# Side-chain changes in a minibinder against ORF28

The target, ORF28, is used with this sequence: MTRLLTTKEVAQFLRKSPLWVRRQIRAGALRAVRVGRDYRVREEDLALFLGFNSDISVPIDQSGEAK

The starting binder has 94 residues: DELDEDTMATFAQILLFAAIRILKAIKSGKASKKDIKKLKNIHKLAENLEKMAKKKAKKAKKKDPKKAKKLEKIIKILKKVAKLIKKILKALMA

Backbone model:
Amino acid sequence: MTRLLTTKEVAQFLRKSPLWVRRQIRAGALRAVRVGRDYRVREEDLALFLGFNSDISVPIDQSGEAK
Amino acid sequence: DELDEDTMATFAQILLFAAIRILKAIKSGKASKKDIKKLKNIHKLAENLEKMAKKKAKKAKKKDPKKAKKLEKIIKILKKVAKLIKKILKALMA
Repeated sequence: MTRLLTTKEVAQFLRKSPLWVRRQIRAGALRAVRVGRDYRVREEDLALFLGFNSDISVPIDQSGEAK
Repeated sequence: DELDEDTMATFAQILLFAAIRILKAIKSGKASKKDIKKLKNIHKLAENLEKMAKKKAKKAKKKDPKKAKKLEKIIKILKKVAKLIKKILKALMA
């Protein structure tokens, strides 16, 4: 139930960069816990992000290019 | 570095949980047009993960039947997510 996900795993799932994921964490949009120098994301917090704060319209400079 | 099947199962459950949360919000009268965008995003992520799982399951079919079976369970979950989202979108657009 409370599996911790790495920023790399979350980024691969969302088809974003790990940097983009870290930006969401620092902005407070994606809740995470700090483990050493990295973040871990709880399953329930990612689910909340997707259902509550999941605006995937990201800055153009990553993967969110829209036409 | 592809996601392993255990991690894919976790993400499939996350997608299902997110879709159910949006359904509950709709039933309580709190849904908006922004929720349609979220549902479409969840559907797209589910489709991408299903494609990935199908590809891995095809590769594993002969060589690792346990892995293939686990991936098929993940595919079933993702089909449930897609079916749920279609039902919700149909209700919202009616």

The site combines two helical stretches of the target, around Phe13 and from Glu43 to Gly51, with loop residues such as Arg3, Leu5 and Phe52. The binder meets it with two helices and an N-terminal loop. All structures and outcomes here are computed, and none has been checked by experiment. Each trial changes the best binder so far, called the template, and is judged against it.

## Trial 1: E2K + F11Y

The predicted outcome of E2K + F11Y is a large loss of binding, with no reliable model of the complex. Binder Glu2 only grazes target Gln12, but Phe11, in helix 1, nestles among target Leu5, Glu9, Val10, Phe13 and Leu46. Tyrosine's hydroxyl may suit this mostly nonpolar pocket poorly, although the charge reversal could also contribute.

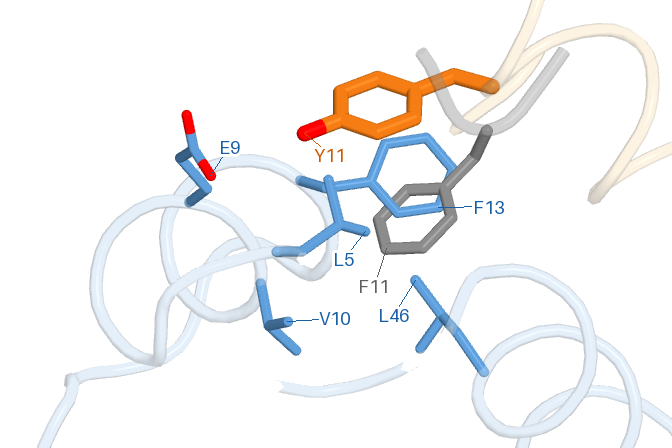
F11Y beside target Leu5, Glu9, Val10, Phe13 and Leu46, with the old side chain gray, the new one orange and target residues blue. Dashes in these pictures mark polar contacts in a single prediction; only those that persist from model to model count as bonds in the text.

## Trial 2: F11L + L15E + L49F

For F11L + L15E + L49F, predicted binding is far lower, and no dependable complex emerges. All three binder positions border target Phe13, though Leu49 only marginally. Shrinking Phe11 and charging position 15 plausibly spoil the nonpolar surroundings of that ring.

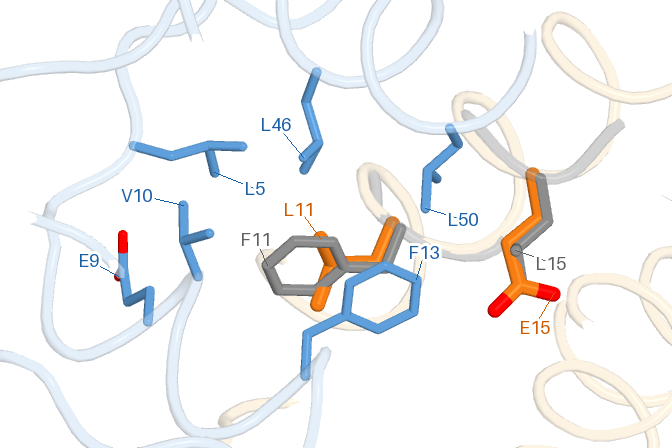
F11L and L15E, overlaid on the template complex, near target Leu5, Phe13, Leu46 and Leu50.

## Trial 3: L3K + F11H + F17W

L3K + F11H + F17W makes for a much worse predicted binder, whose placement is uncertain. In the template, Leu3 lies against target Gln12 and Phe13, and Phe17 against target Ala47. Lysine and histidine bring polarity to the Phe13 patch while tryptophan adds bulk, and any of these could be costly.

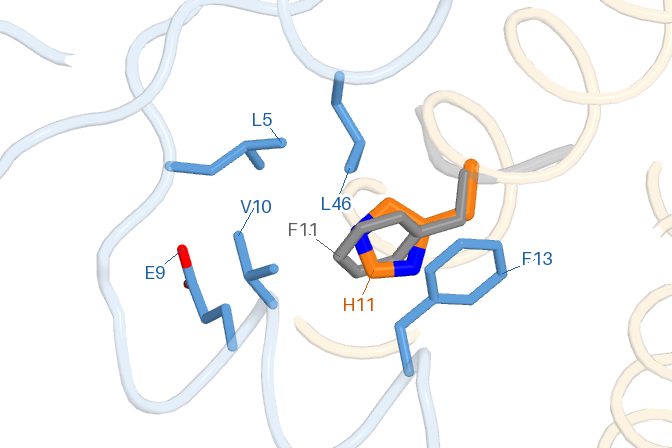
F11H, overlaid on the template complex, near target Leu5, Phe13 and Leu46.

## Trial 4: F11K + K38V

Consider F11K + K38V. Predicted affinity falls sharply, again without a trustworthy complex. Lysine puts a charge in the pocket that Phe11 fills, where burial would probably be expensive. Valine, in helix 2, cannot make Lys38's side-chain hydrogen bond to the backbone of target Phe52.

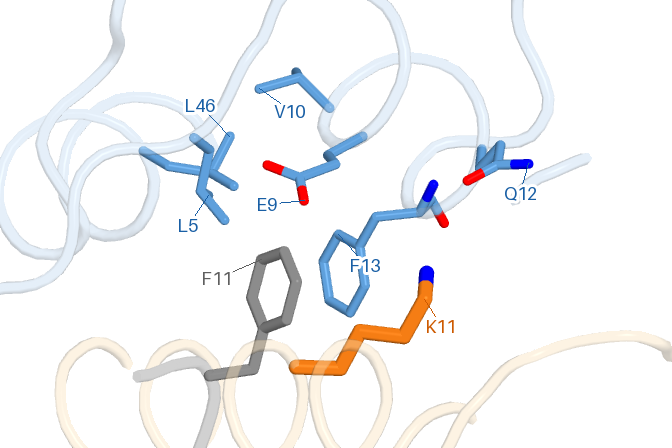
F11K among target Leu5, Glu9, Phe13 and Leu46.

## Trial 5: D1S + T10R + I22F

In the D1S + T10R + I22F variant, the modelled hold on the target is much stronger. Thr10, in helix 1, already hydrogen-bonds to target Arg3 and touches Glu43. Arginine bonds to the Arg3 backbone and forms a salt bridge with Glu43, which may offset the nearby like charge.

Further along the helix, Phe22 extends isoleucine's contact with target Gly51 to Phe52, which binder Ala25 and Lys30 now also meet. Ser1 gives up aspartate's salt bridge to target Lys8 and its hydrogen bond with Gln12. All three changes enter the template.

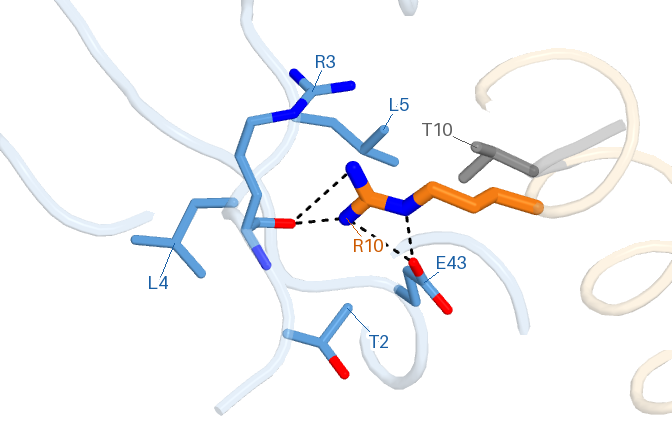
T10R beside target Arg3, Leu5 and Glu43.

## Trial 6: E2P + A18V + L49N

The E2P + A18V + L49N variant's predicted affinity is far below the template's. Val18, in helix 1, presses on target Ala47 and Leu50, which alanine only skims, and polar Asn49 meets target Phe13. Pro2 stays peripheral. Binder Arg10 loses its backbone hydrogen bond and Ile14 leaves target Leu46, so valine may be wedging the helix away.

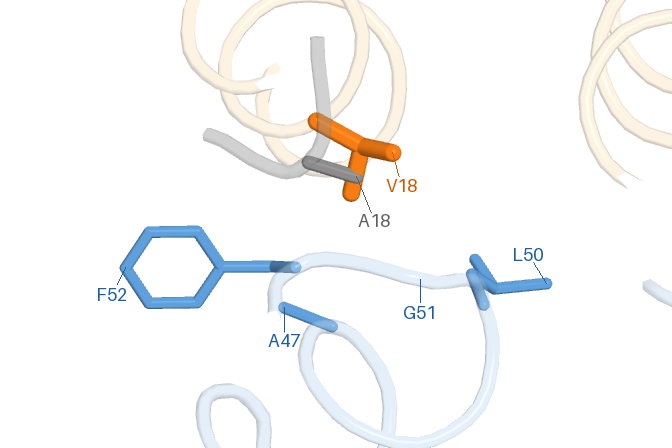
A18V facing target Ala47, Leu50 and Gly51.

## Trial 7: R10T + L45I

The computed outcome of R10T + L45I is a large loss. Threonine still touches target Arg3 and Glu43, but without the hydrogen bond or salt bridge. In helix 2, Ile45 keeps leucine's contacts with target Phe13 and Leu14 but misses Leu50. The binder shifts, and its Phe22, Ala25 and Lys30 leave target Phe52. Either change could be responsible.

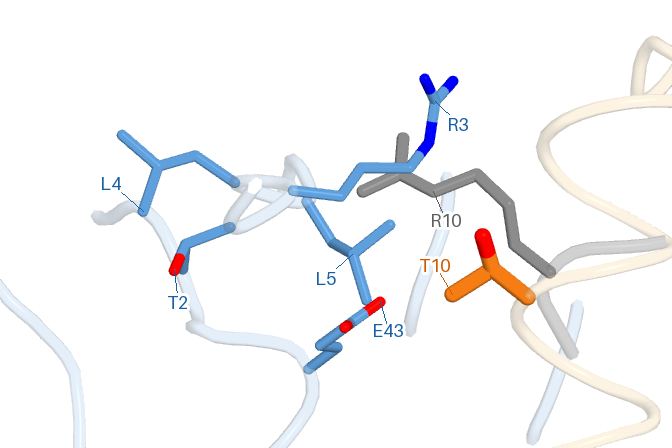
R10T near target Arg3 and Glu43.

## Trial 8: L3F + F17M + R21I

For L3F + F17M + R21I, predicted binding is higher. In helix 1, Arg21 touches only target Leu48, whereas isoleucine also covers Ala47, Gly51 and Phe52, a nonpolar surface that should suit it. Flexible Met17 settles against target Glu43 and Ala47, where phenylalanine makes little contact, and Phe3 keeps leucine's partners. Although binder Thr7 and Lys38 lose hydrogen bonds, the trio improves the design and joins the template.

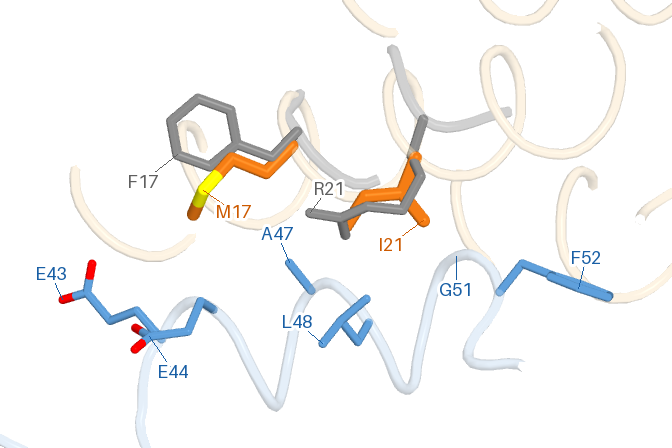
R21I and F17M along target Glu43, Ala47, Leu48, Gly51 and Phe52.

## Trial 9: I14L + A25Q

I14L + A25Q makes for a far worse predicted binder, with no credible placement. In the template's helix 1, Ile14 fits against target Glu43, Leu46 and Ala47, and Ala25 against target Phe52. Leucine's different branching or glutamine's polar bulk may disrupt these close fits.

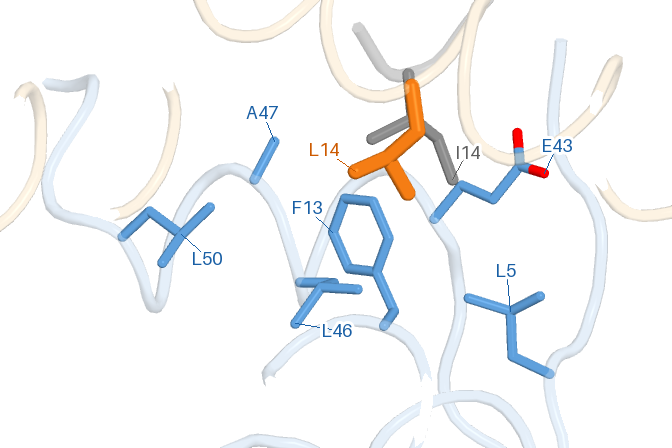
I14L near target Glu43, Leu46 and Ala47.

## Trial 10: I14A + F22W + K38I

Consider I14A + F22W + K38I. Predicted affinity drops steeply. Ala14 keeps isoleucine's neighbors but offers less surface to bury. Trp22 gains a hydrogen bond to the target Gly51 backbone, and Ile38 lies along target Gly51 to Ser54, where lysine has only glancing contact. These additions apparently fail to compensate, as binder Arg10 packs less closely with target Glu43 and Ile21 leaves target Ala47 and Phe52.

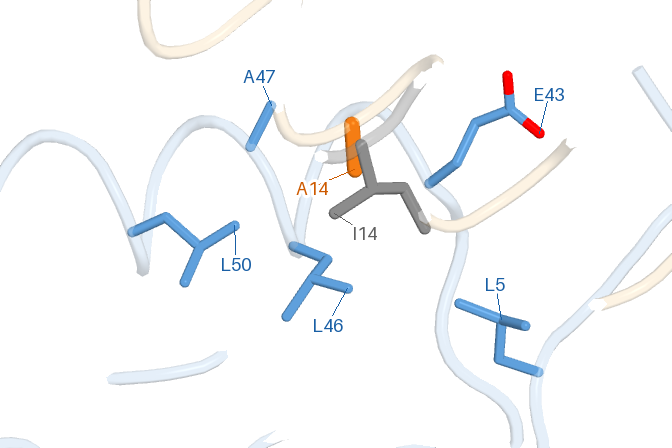
I14A beside target Glu43, Leu46 and Ala47.

## Trial 11: K38R + M52D

In the K38R + M52D variant, the predicted hold is stronger. Arg38 turns lysine's loose contact into a hydrogen bond to the target Phe49 backbone and packing against Phe52. Its flat, hydrogen-donating guanidinium group suits both roles. Binder Asp52, also in helix 2, brushes target Arg15, where methionine has no steady contact, and their opposite charges might help. Both changes are carried forward.

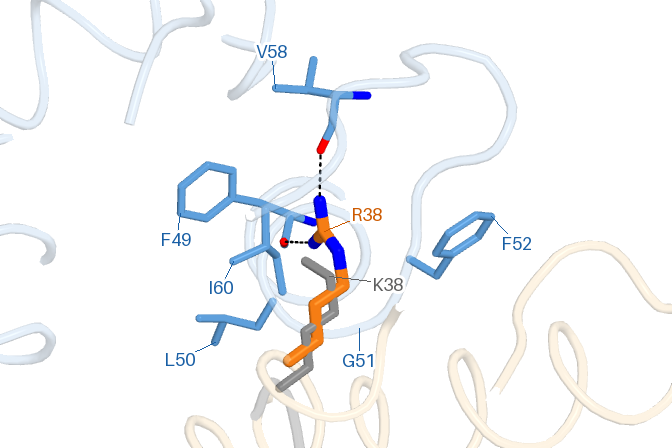
K38R near target Phe49, Gly51 and Phe52.

## Trial 12: A18I + F22M + N48Y

The A18I + F22M + N48Y variant's computed affinity is far lower, and its complex is unresolved. Binder Ala18 now sits close against target Ala47 and Leu50, so isoleucine may not fit. The variant also removes the ring over target Gly51 and enlarges binder Asn48 beside target Arg15, leaving the cause open.

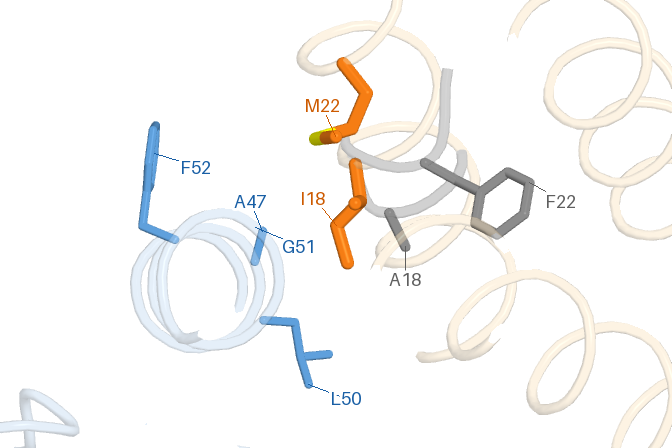
A18I and F22M facing target Ala47, Leu50 and Gly51.

## Trial 13: R10T + F11L + I42L

The predicted outcome of R10T + F11L + I42L is a large loss. Thr10 again lacks arginine's polar bonds. Leu11 retains target Phe13 but no longer reaches Leu5, Glu9 or Leu46, suggesting an underfilled pocket. Leu42, in helix 2, preserves the contact with target Leu50, while binder Arg38 loses its hydrogen bond.

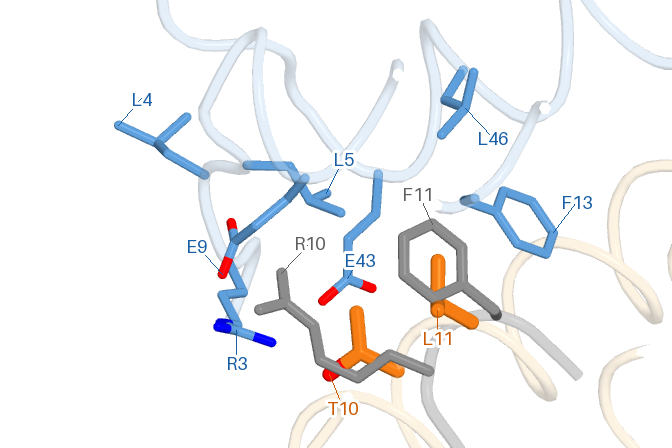
R10T and F11L among target Arg3, Leu5, Phe13, Glu43 and Leu46.

## Trial 14: M17E + A18V + A25V

For M17E + A18V + A25V, predicted binding is much lower, with no reliable complex. Binder Met17 rests on target Glu44 and Ala47, so glutamate there risks charge repulsion. The valines may crowd target Ala47, Leu50 and Phe52, which the two alanines approach closely.

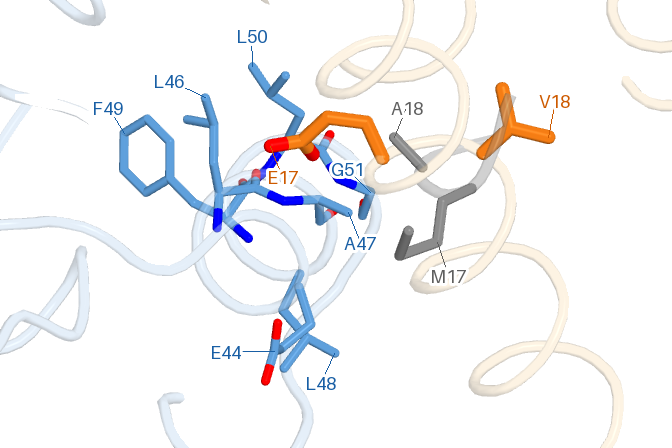
A18V and M17E, overlaid on the template complex, near target Glu44, Ala47 and Leu50.

## Trial 15: A18V + F22L + L45F

A18V + F22L + L45F makes for a much worse predicted binder. Val18 and Leu22 keep their predecessors' partners, but Phe45 retains only target Phe13, trading Leu14 and Leu50 for Ile60. The binder shifts, so that its Arg10 gains a salt bridge with target Glu9 while its Phe3 leaves target Phe13 and its Phe11 leaves target Leu5. Extra bulk at 18 or 45 may force this movement.

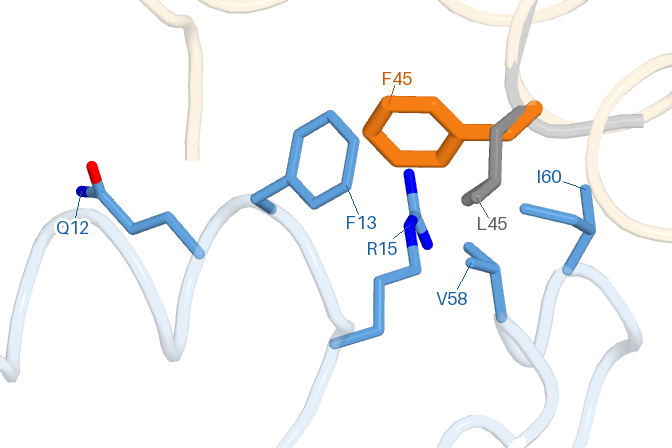
L45F near target Phe13 and Ile60, with the template overlaid on the new complex.

## Trial 16: E2D + D35N

Consider E2D + D35N. Predicted affinity is essentially unchanged, and the template stays. Asp2 loses a faint contact with target Gln12, and Asn35 lies more loosely against target Phe52 than aspartate does. Both are conservative changes in binder loops, where these contacts seem to matter little.

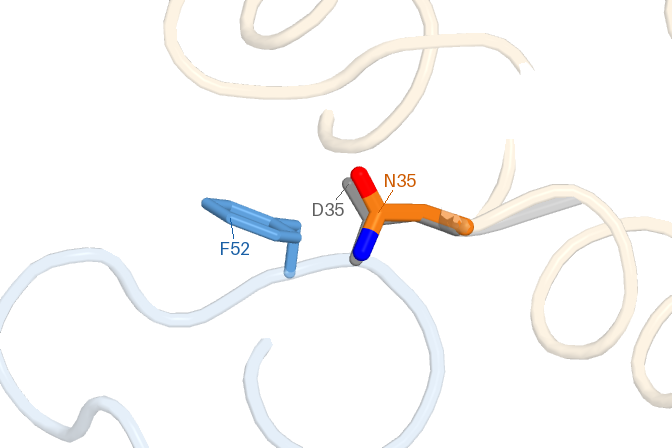
D35N beside target Phe52.

## Trial 17: L15F + M17F + D35A

In the L15F + M17F + D35A variant, the predicted hold is far weaker, and the binder's position is uncertain. Rigid rings replace binder Leu15 against target Phe13 and Met17 against target Glu44 and Ala47, and may fit poorly. Ala35 also trims a side chain that meets target Phe52.

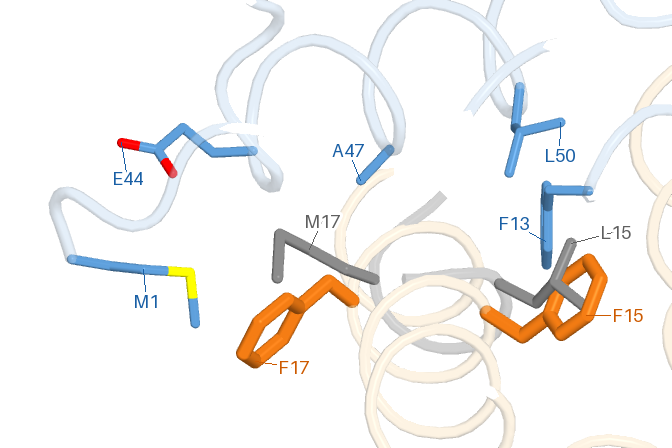
M17F and L15F near target Phe13, Glu44 and Ala47.

## Trial 18: F22Y + A31G + I42N

The F22Y + A31G + I42N variant's predicted affinity is lower. Tyr22 still covers target Gly51, but loop residue Gly31 loses alanine's contact with target Phe52. Asn42 keeps touching target Leu50 and adds a hydrogen bond to its backbone, yet binder Leu45 leaves that residue and Arg38 loses its own bond. The new bond apparently does not repay these losses.

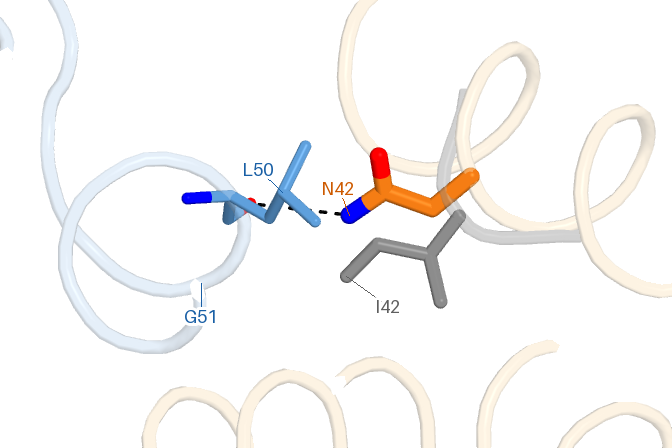
I42N beside target Leu50 and Gly51.

## What ORF28 wants from a binder

The best design comes from trial 11 and is predicted, with a confidently modelled interface, to bind far better than the start. It carries D1S, L3F, T10R, F17M, R21I, I22F, K38R and M52D: SEFDEDTMARFAQILLMAAIIFLKAIKSGKASKKDIKRLKNIHKLAENLEKDAKKKAKKAKKKDPKKAKKLEKIIKILKKVAKLIKKILKALMA

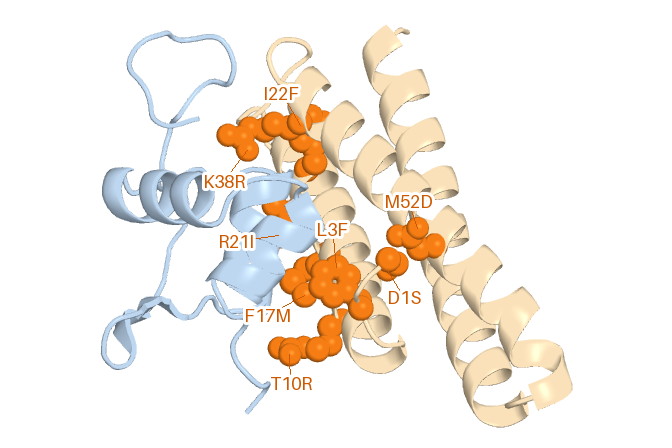
The final complex, with the target pale blue, the binder pale orange and side chains that differ from the start as orange spheres.

The predictions favor a closely fitted nonpolar face, although every trial combines changes, so each position's role is an inference. Binder Phe11 fills the pocket between target Leu5, Phe13 and Leu46, and Phe3, Leu15 and Leu45 also surround target Phe13. Along the target's Glu43 to Phe52 stretch, the favored binder residues are branched Ile14, Ile21 and Ile42, flexible Met17, aromatic Phe22, and small Ala18 and Ala25.

At the edges, the predictions favor two binder arginines. Arg10 links the target's Arg3 backbone with Glu43, and Arg38 bonds to the target's Phe49 backbone beside Phe52.

They disfavor variants that replace Phe11 or Ile14, enlarge Ala18 or Ala25, reshape Leu45, shorten Arg10 to threonine, or put an acid opposite target Glu44. Conservative changes at binder positions 2 and 35 appear tolerated. An added hydrogen bond is no assurance of better predicted binding when the surrounding packing loosens.